The target is a bacterial carbonic anhydrase.

Target sequence: MDKNNQDQIQAVINKLQKGNQDFVTTEKNNGDVSQMVRIKNVQAGQKPDAVVVTCSDSRVPPEHIFSAGIGELFVIRTAGNVIGDFELGSIEYAVGHLGTSLVLVMGHNHCGAVASAMEGHGHGYIKAILEEIQPAIAGEENVGKCENLNIDNSIKRILQSETINRLIREGTVKVLGAKYNLESGTVEFFG

Starting minibinder sequence: RDRYRDRYDDYRLLILRRRPRRDSDDGLFEYEYTYLDYDDPEERERDYRRLQRLGEEEGFDVQFI

Structure prediction before any mutation:
Amino acid sequence: MDKNNQDQIQAVINKLQKGNQDFVTTEKNNGDVSQMVRIKNVQAGQKPDAVVVTCSDSRVPPEHIFSAGIGELFVIRTAGNVIGDFELGSIEYAVGHLGTSLVLVMGHNHCGAVASAMEGHGHGYIKAILEEIQPAIAGEENVGKCENLNIDNSIKRILQSETINRLIREGTVKVLGAKYNLESGTVEFFG
Amino acid sequence: RDRYRDRYDDYRLLILRRRPRRDSDDGLFEYEYTYLDYDDPEERERDYRRLQRLGEEEGFDVQFI
Repeated sequence: MDKNNQDQIQAVINKLQKGNQDFVTTEKNNGDVSQMVRIKNVQAGQKPDAVVVTCSDSRVPPEHIFSAGIGELFVIRTAGNVIGDFELGSIEYAVGHLGTSLVLVMGHNHCGAVASAMEGHGHGYIKAILEEIQPAIAGEENVGKCENLNIDNSIKRILQSETINRLIREGTVKVLGAKYNLESGTVEFFG
Repeated sequence: RDRYRDRYDDYRLLILRRRPRRDSDDGLFEYEYTYLDYDDPEERERDYRRLQRLGEEEGFDVQFI
């Protein structure tokens, strides 16, 4: 067991939790967005702490939620935090090429895509999103549980990757779920 | 060339188990990963079919990786 990798992953988790606590208590993002940081990231290249897969919902801005500055998060957003091939490829790029050690799938309460999937209606390309969600929530009537099952489905999607499984098995990557509460601003981690 | 040989020598399945958290049946899980390694892809395919049926009864997922 590689203890150094586990300590590094835990430090990232702790940093995200602290950033969320700061967001809630200060009601602002203290993350560094300065020109200095922008230039540093160009010169050194990006080294994000975590991949955050979350909803495109305008009320769910991951950098604010985690008090993150420029370059700290690798962010992937889709309506309903669903994962297709492009999202999975982006995750693989971050963990494989950038060395990112944490993948966080963050859903939220009051998710419009999950509610729409429960109702069964979709038109155009929205239908693809609903069809990704619907099997995971089939037969469930509780909206909150459906939101949680959708996060689980996206984690299952991530676990289709041979590359990501190899890194998990080696102990260099961890995949977690999370749920953001729109009212309180708090993020609950699980997985 | 060694890459192609390594591919054929290493075939895998993932068994994914979900444990409900103790405070509710709310769909928030703890995850357990079990990896099975095979030398023979046909053995992996046969085990996949068996484990898929078993997982439907016992509540775990199995998938190719």

All structures and binding effects described here are computed, and only experiments could confirm them.

The first variant changes the binder's L to V at position 16 and D to T at position 26. Predicted binding is far weaker. Originally, L16 in the first strand rests against target L159, and loop residue D26 hydrogen-bonds through its backbone to target N148. The variant cannot be placed reliably on the target, so there are no new contacts to examine and neither change can be singled out. The starting sequence remains the working design.

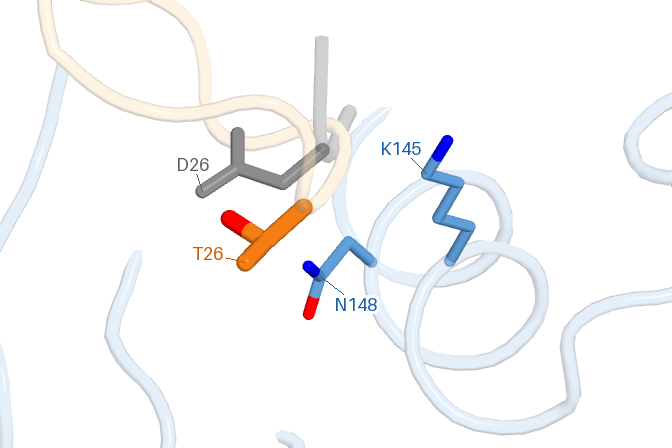
D to T at binder position 26 near target K145 and N148, with the old side chain gray, the new one orange and target residues blue. Here and below, any dashes link polar atoms that lie close in one sampled model; the discussion ignores those that don't recur across predictions.

Changing R to H at loop position 21 makes predicted binding stronger. The arginine forms a salt bridge with target E188 and lies against target F190. Histidine keeps the F190 contact and hydrogen-bonds to E188, while binder E30 gains contact with target G191, including a hydrogen bond to its backbone. A compact ring may suit this spot better than a long, flexible arginine, letting the nearby strand settle against the target. H21 joins the working design.

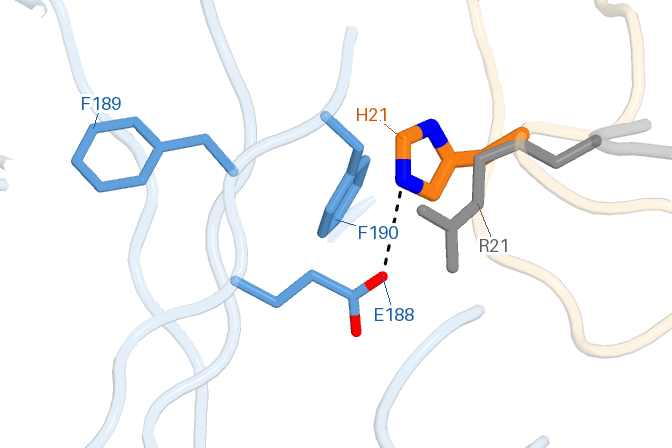
R to H at binder position 21, with target E188, F189 and F190.

With R to Y at position 12, in the first strand, predicted binding is about the same. R12 has mixed surroundings: it pairs with the target's negative E162 but sits near the positive R169. Tyrosine removes both attraction and repulsion and leans on R169. Some contacts appear elsewhere, but binder D37 loses its salt bridge to R169. These gains and losses plausibly cancel, and the change is not kept.

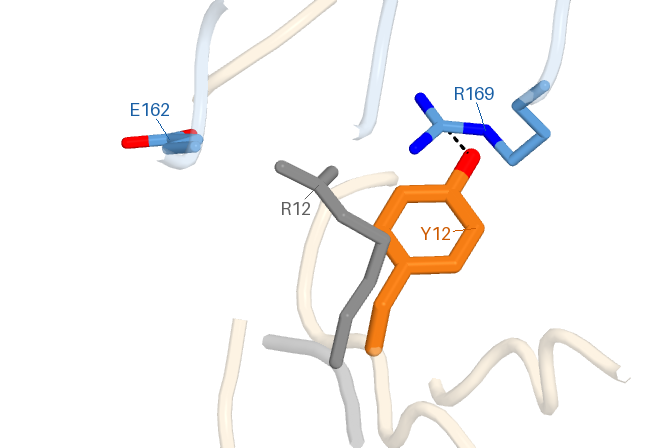
R to Y at binder position 12, with target E162 and R169.

The next variant combines R to T at position 12 with E to D at position 30, and predicted binding is stronger. The small, neutral threonine only grazes target R169, giving up the salt bridge to target E162 along with the charge repulsion. In the second strand, D30 makes the same contacts with target G191 as the longer glutamate. Relief of repulsion without added bulk could help, as could a less flexible acid, but their contributions cannot be separated. Both changes enter the working design.

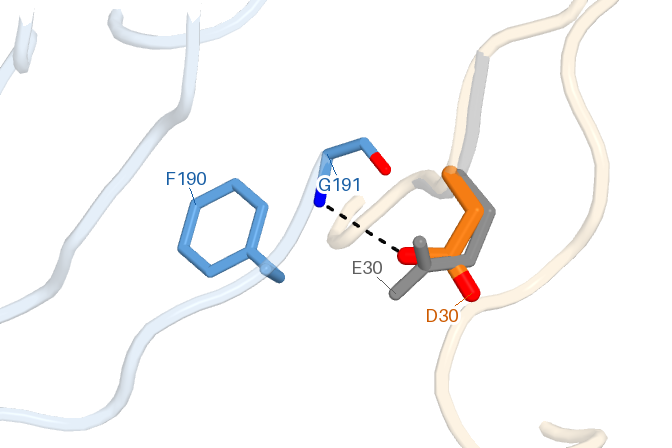
E to D at binder position 30, with target F190 and G191.

Changing Q to F at position 63, in the third strand, leaves predicted binding essentially unchanged. Glutamine hydrogen-bonds to the backbone of target L159. Phenylalanine cannot make that bond and instead lies along target K156 and Q160, while binder R18 comes near the like-charged K156. Trading a polar bond for surface contact appears to be an even exchange, and Q63 stays.

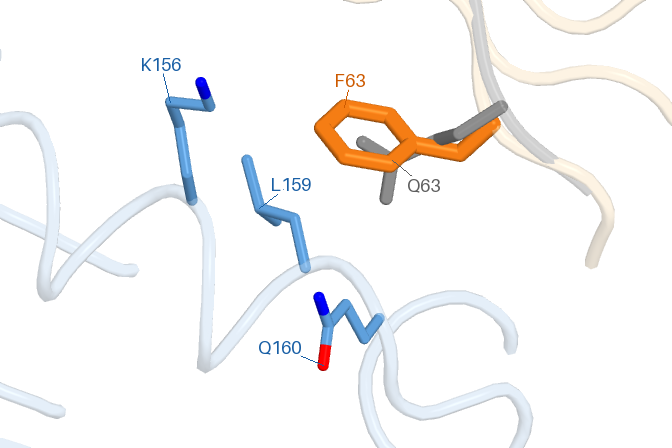
Q to F at binder position 63, with target K156, L159 and Q160.

When D to S at position 26 accompanies Y to I at position 35, predicted binding becomes far weaker. In the working design, the D26 backbone bonds to target N148, while Y35 in the second strand hydrogen-bonds to target N165 and rests against both N165 and R169. Isoleucine lacks the ring and hydroxyl of tyrosine, and serine might alter the loop's shape. Either could matter, but no dependable bound structure emerges to show which. Both are discarded.

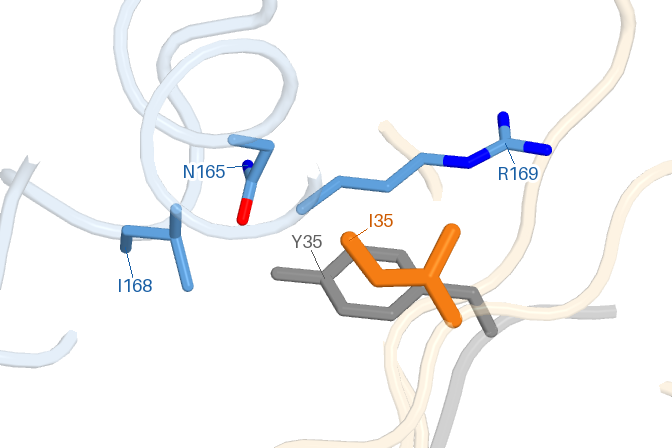
Y to I at binder position 35, with target N165, I168 and R169.

A change of Y to L at position 33, also in the second strand, has little effect on predicted binding. Both side chains touch target L159 and I168. This nonpolar patch seems to accept an aliphatic partner as readily as an aromatic one. The working design keeps Y33.

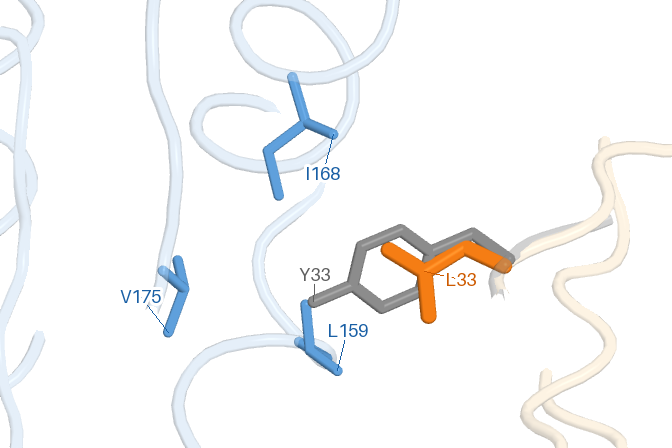
Y to L at binder position 33, with target L159, I168 and V175.

Pairing Y to L at position 33 with I to V at position 65 gives predicted binding similar to that of the working design. L33 again covers target L159 and I168, and valine at the binder's C terminus preserves isoleucine's contact with target N165. The extra carbon of isoleucine appears dispensable here. Neither change is adopted.

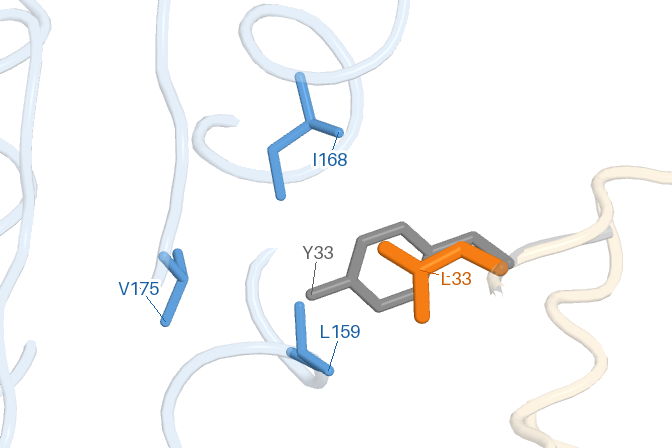
Y to L at binder position 33 in the paired variant, with target L159, I168 and V175.

Next come D to N at position 6 and Q to F at position 63. Predicted binding holds level. Position 6, in the binder's first helix, has no lasting target contact with either side chain. F63 again exchanges the backbone bond at target L159 for contact with K156 and Q160, and binder D61 now also nestles against K156. The added contact brings no evident benefit, and both changes are left out.

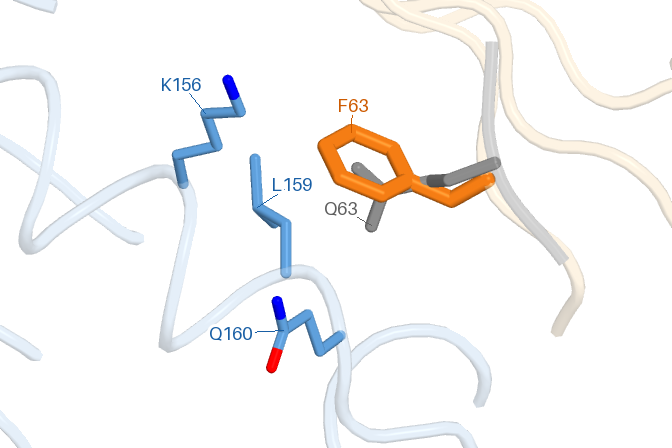
Q to F at binder position 63 in the variant carrying N6, with target K156, L159 and Q160.

Combining Q to F at position 63 with I to V at position 65 makes no appreciable difference to predicted binding. F63 meets target K156 and Q160 in place of the bond to L159, and V65 still touches target N165. These neighboring changes show no sign of reinforcing each other, so the working design stands.

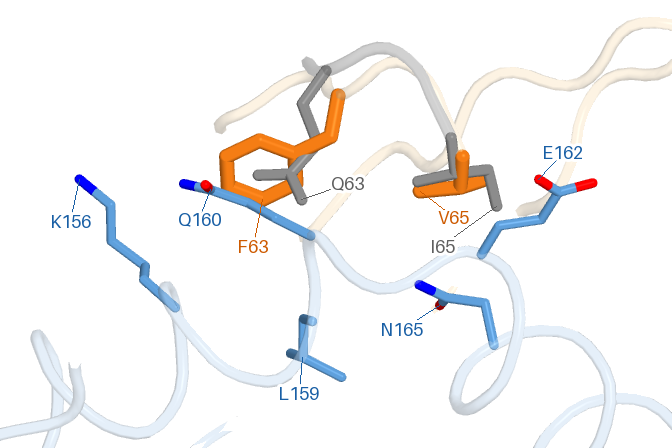
Q to F at binder position 63 and I to V at position 65, with target K156, L159, Q160, E162 and N165.

On its own, D to N at position 6 leaves predicted binding about where it is. Neither residue steadily contacts the target, which probably explains why removing the charge matters so little. D6 is retained.

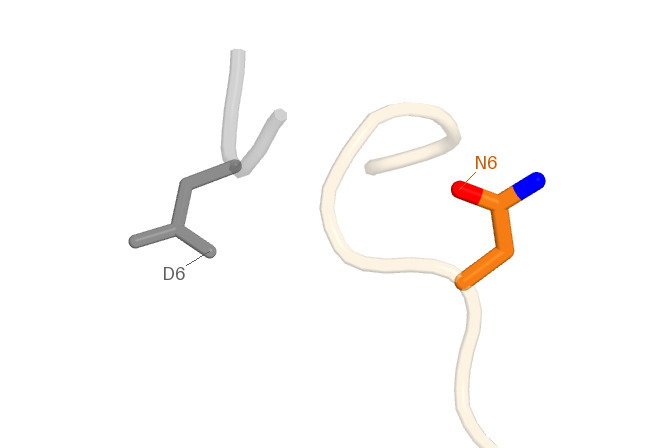
D to N at binder position 6, with the old binder overlaid on the new pose and no target residue near enough to draw.

Another variant changes R to E at position 7 and Y to R at position 35. Its predicted binding is much weaker. Helix position 7 makes no stable target contact before or after. R35 loses the tyrosine's hold on target N165 and only brushes target M1 and R169. Although binder D9 gains a salt bridge to R169, the second strand loosens: F29, Y31 and Y33 lose their close packing with target L149, D152 and L159, respectively. Replacing a well-seated ring with a positive charge near R169 is the likelier cause, though this pair alone cannot establish that. Neither change is kept.

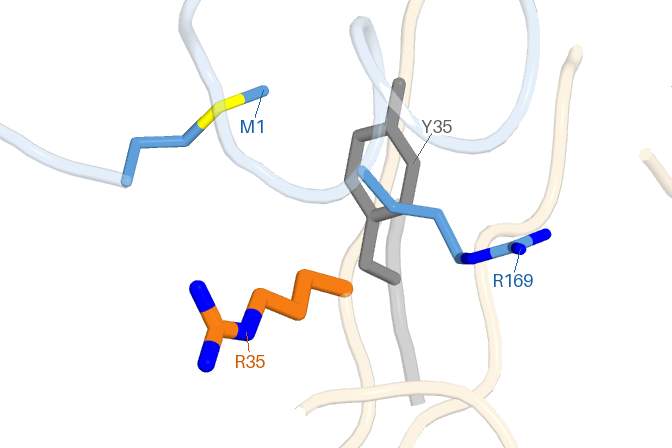
Y to R at binder position 35, with target M1 and R169 and the old binder overlaid on the new pose.

With L to F at position 28 and I to R at position 65, predicted binding is far weaker. Loop residue L28 sits against target N148 and F190, and phenylalanine extends that reach to K179 and E188. R65 keeps the contact with target N165, adds Q160 and bonds to the L159 backbone. Meanwhile, binder R18 and Y31 lose their snug fit against target D152, and Y35 trades packing against N165 for a bond to its backbone. One or both larger side chains may be gaining local contacts at the expense of the overall fit. The variant is dropped.

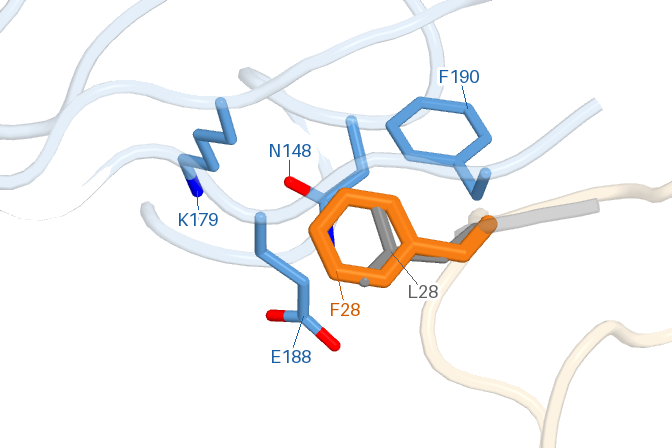
L to F at binder position 28, with target N148, K179, E188 and F190.

Made alone, R to E at position 7 scarcely alters predicted binding. Arginine has no steady partner on the target, and glutamate comes near the like-charged target E170 without apparent cost. This points to position 35 as the main source of the loss when E7 and R35 are paired. R7 stays.

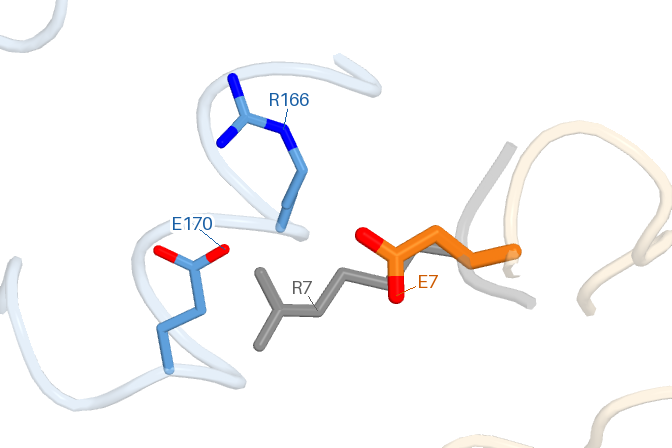
R to E at binder position 7, with target R166 and E170.

Changing Y to W at position 31 together with I to H at position 65 weakens predicted binding. Tryptophan keeps the tyrosine's hydrogen bond to target D152 and its contacts with D152, I155 and G191, and also reaches G177 and F190. Histidine still touches target N165, adds Q160, and hydrogen-bonds to N165 and the L159 backbone, while binder Q63 loses its own bond to that backbone. Crowding or competition for the bond may contribute, but the contacts do not clearly explain the result. Both changes are set aside.

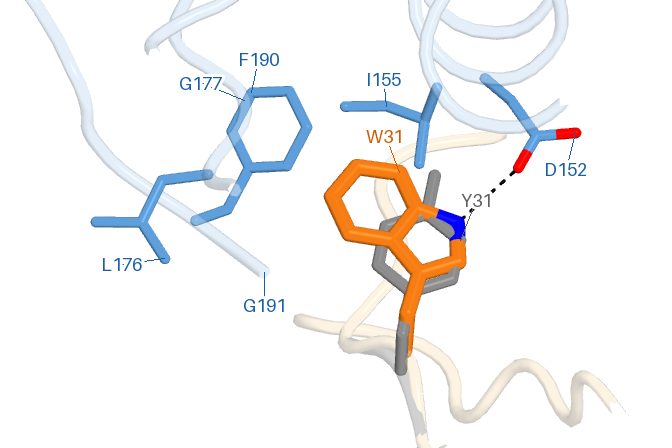
Y to W at binder position 31, with target D152, I155, G177, F190 and G191.

A change of L to Y at position 14, in the first strand, gives weaker predicted binding. In the working design, leucine only skims target L159 and N165. Tyrosine presses against both, and binder Y35 gains a hydrogen bond to the N165 backbone. These gains do not account for the decline, although fitting a larger, more polar group here could carry a cost. L14 is kept.

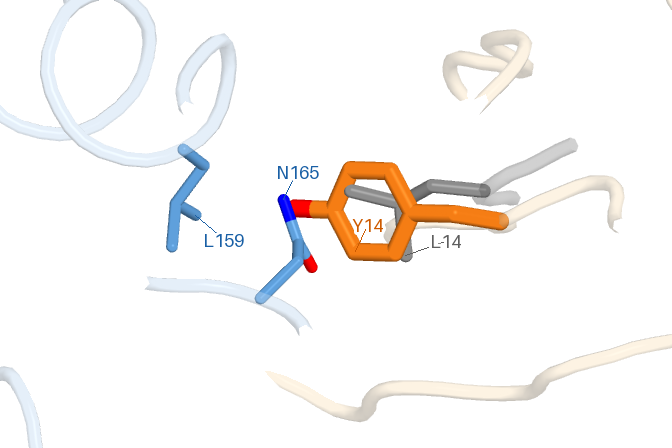
L to Y at binder position 14, with target L159 and N165.

The best design overall carries R to T at position 12, R to H at position 21 and E to D at position 30, and its predicted binding is stronger than that of the starting design.

Final sequence: RDRYRDRYDDYTLLILRRRPHRDSDDGLFDYEYTYLDYDDPEERERDYRRLQRLGEEEGFDVQFI

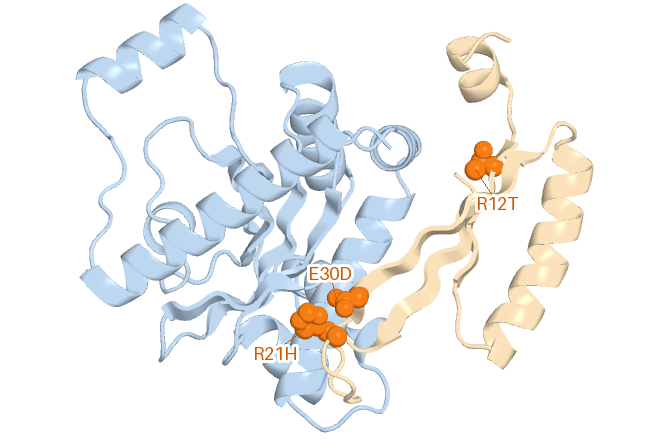
The whole final complex, with the target pale blue, the binder pale orange and the changed side chains T12, H21 and D30 as orange spheres.

The predictions favor a binder whose second strand lays large hydrophobic side chains along the target. Binder F29 meets target L149 and D152, Y31 meets D152 and I155, and Y33 covers L159 and I168, where leucine serves about equally well. Tyrosine is the best-supported choice at position 35, offering a ring and a hydrogen bond beside target N165 and R169. Complementary charges surround this strand, with binder R18, R22, D25, D37 and D61 pairing with target D152, E188, K145, R169 and K156, respectively.

Near the target's C terminus, the predictions favor histidine at binder position 21, which in the final model touches target F190 and bonds to the F189 backbone. They also favor a small, neutral threonine at position 12 together with aspartate at position 30. Binder positions 6, 7 and 63 tolerate the changes tried, as position 65 tolerates valine, without predicted gain.

The predictions argue against tyrosine at binder position 14. They also suggest preserving L16, D26, L28, Y31 and Y35 and avoiding arginine or histidine at position 65, though that evidence comes from paired changes. On this surface, a larger side chain that touches more of the target often comes with unchanged or weaker predicted binding, so each new contact should be weighed against what happens to the rest of the interface.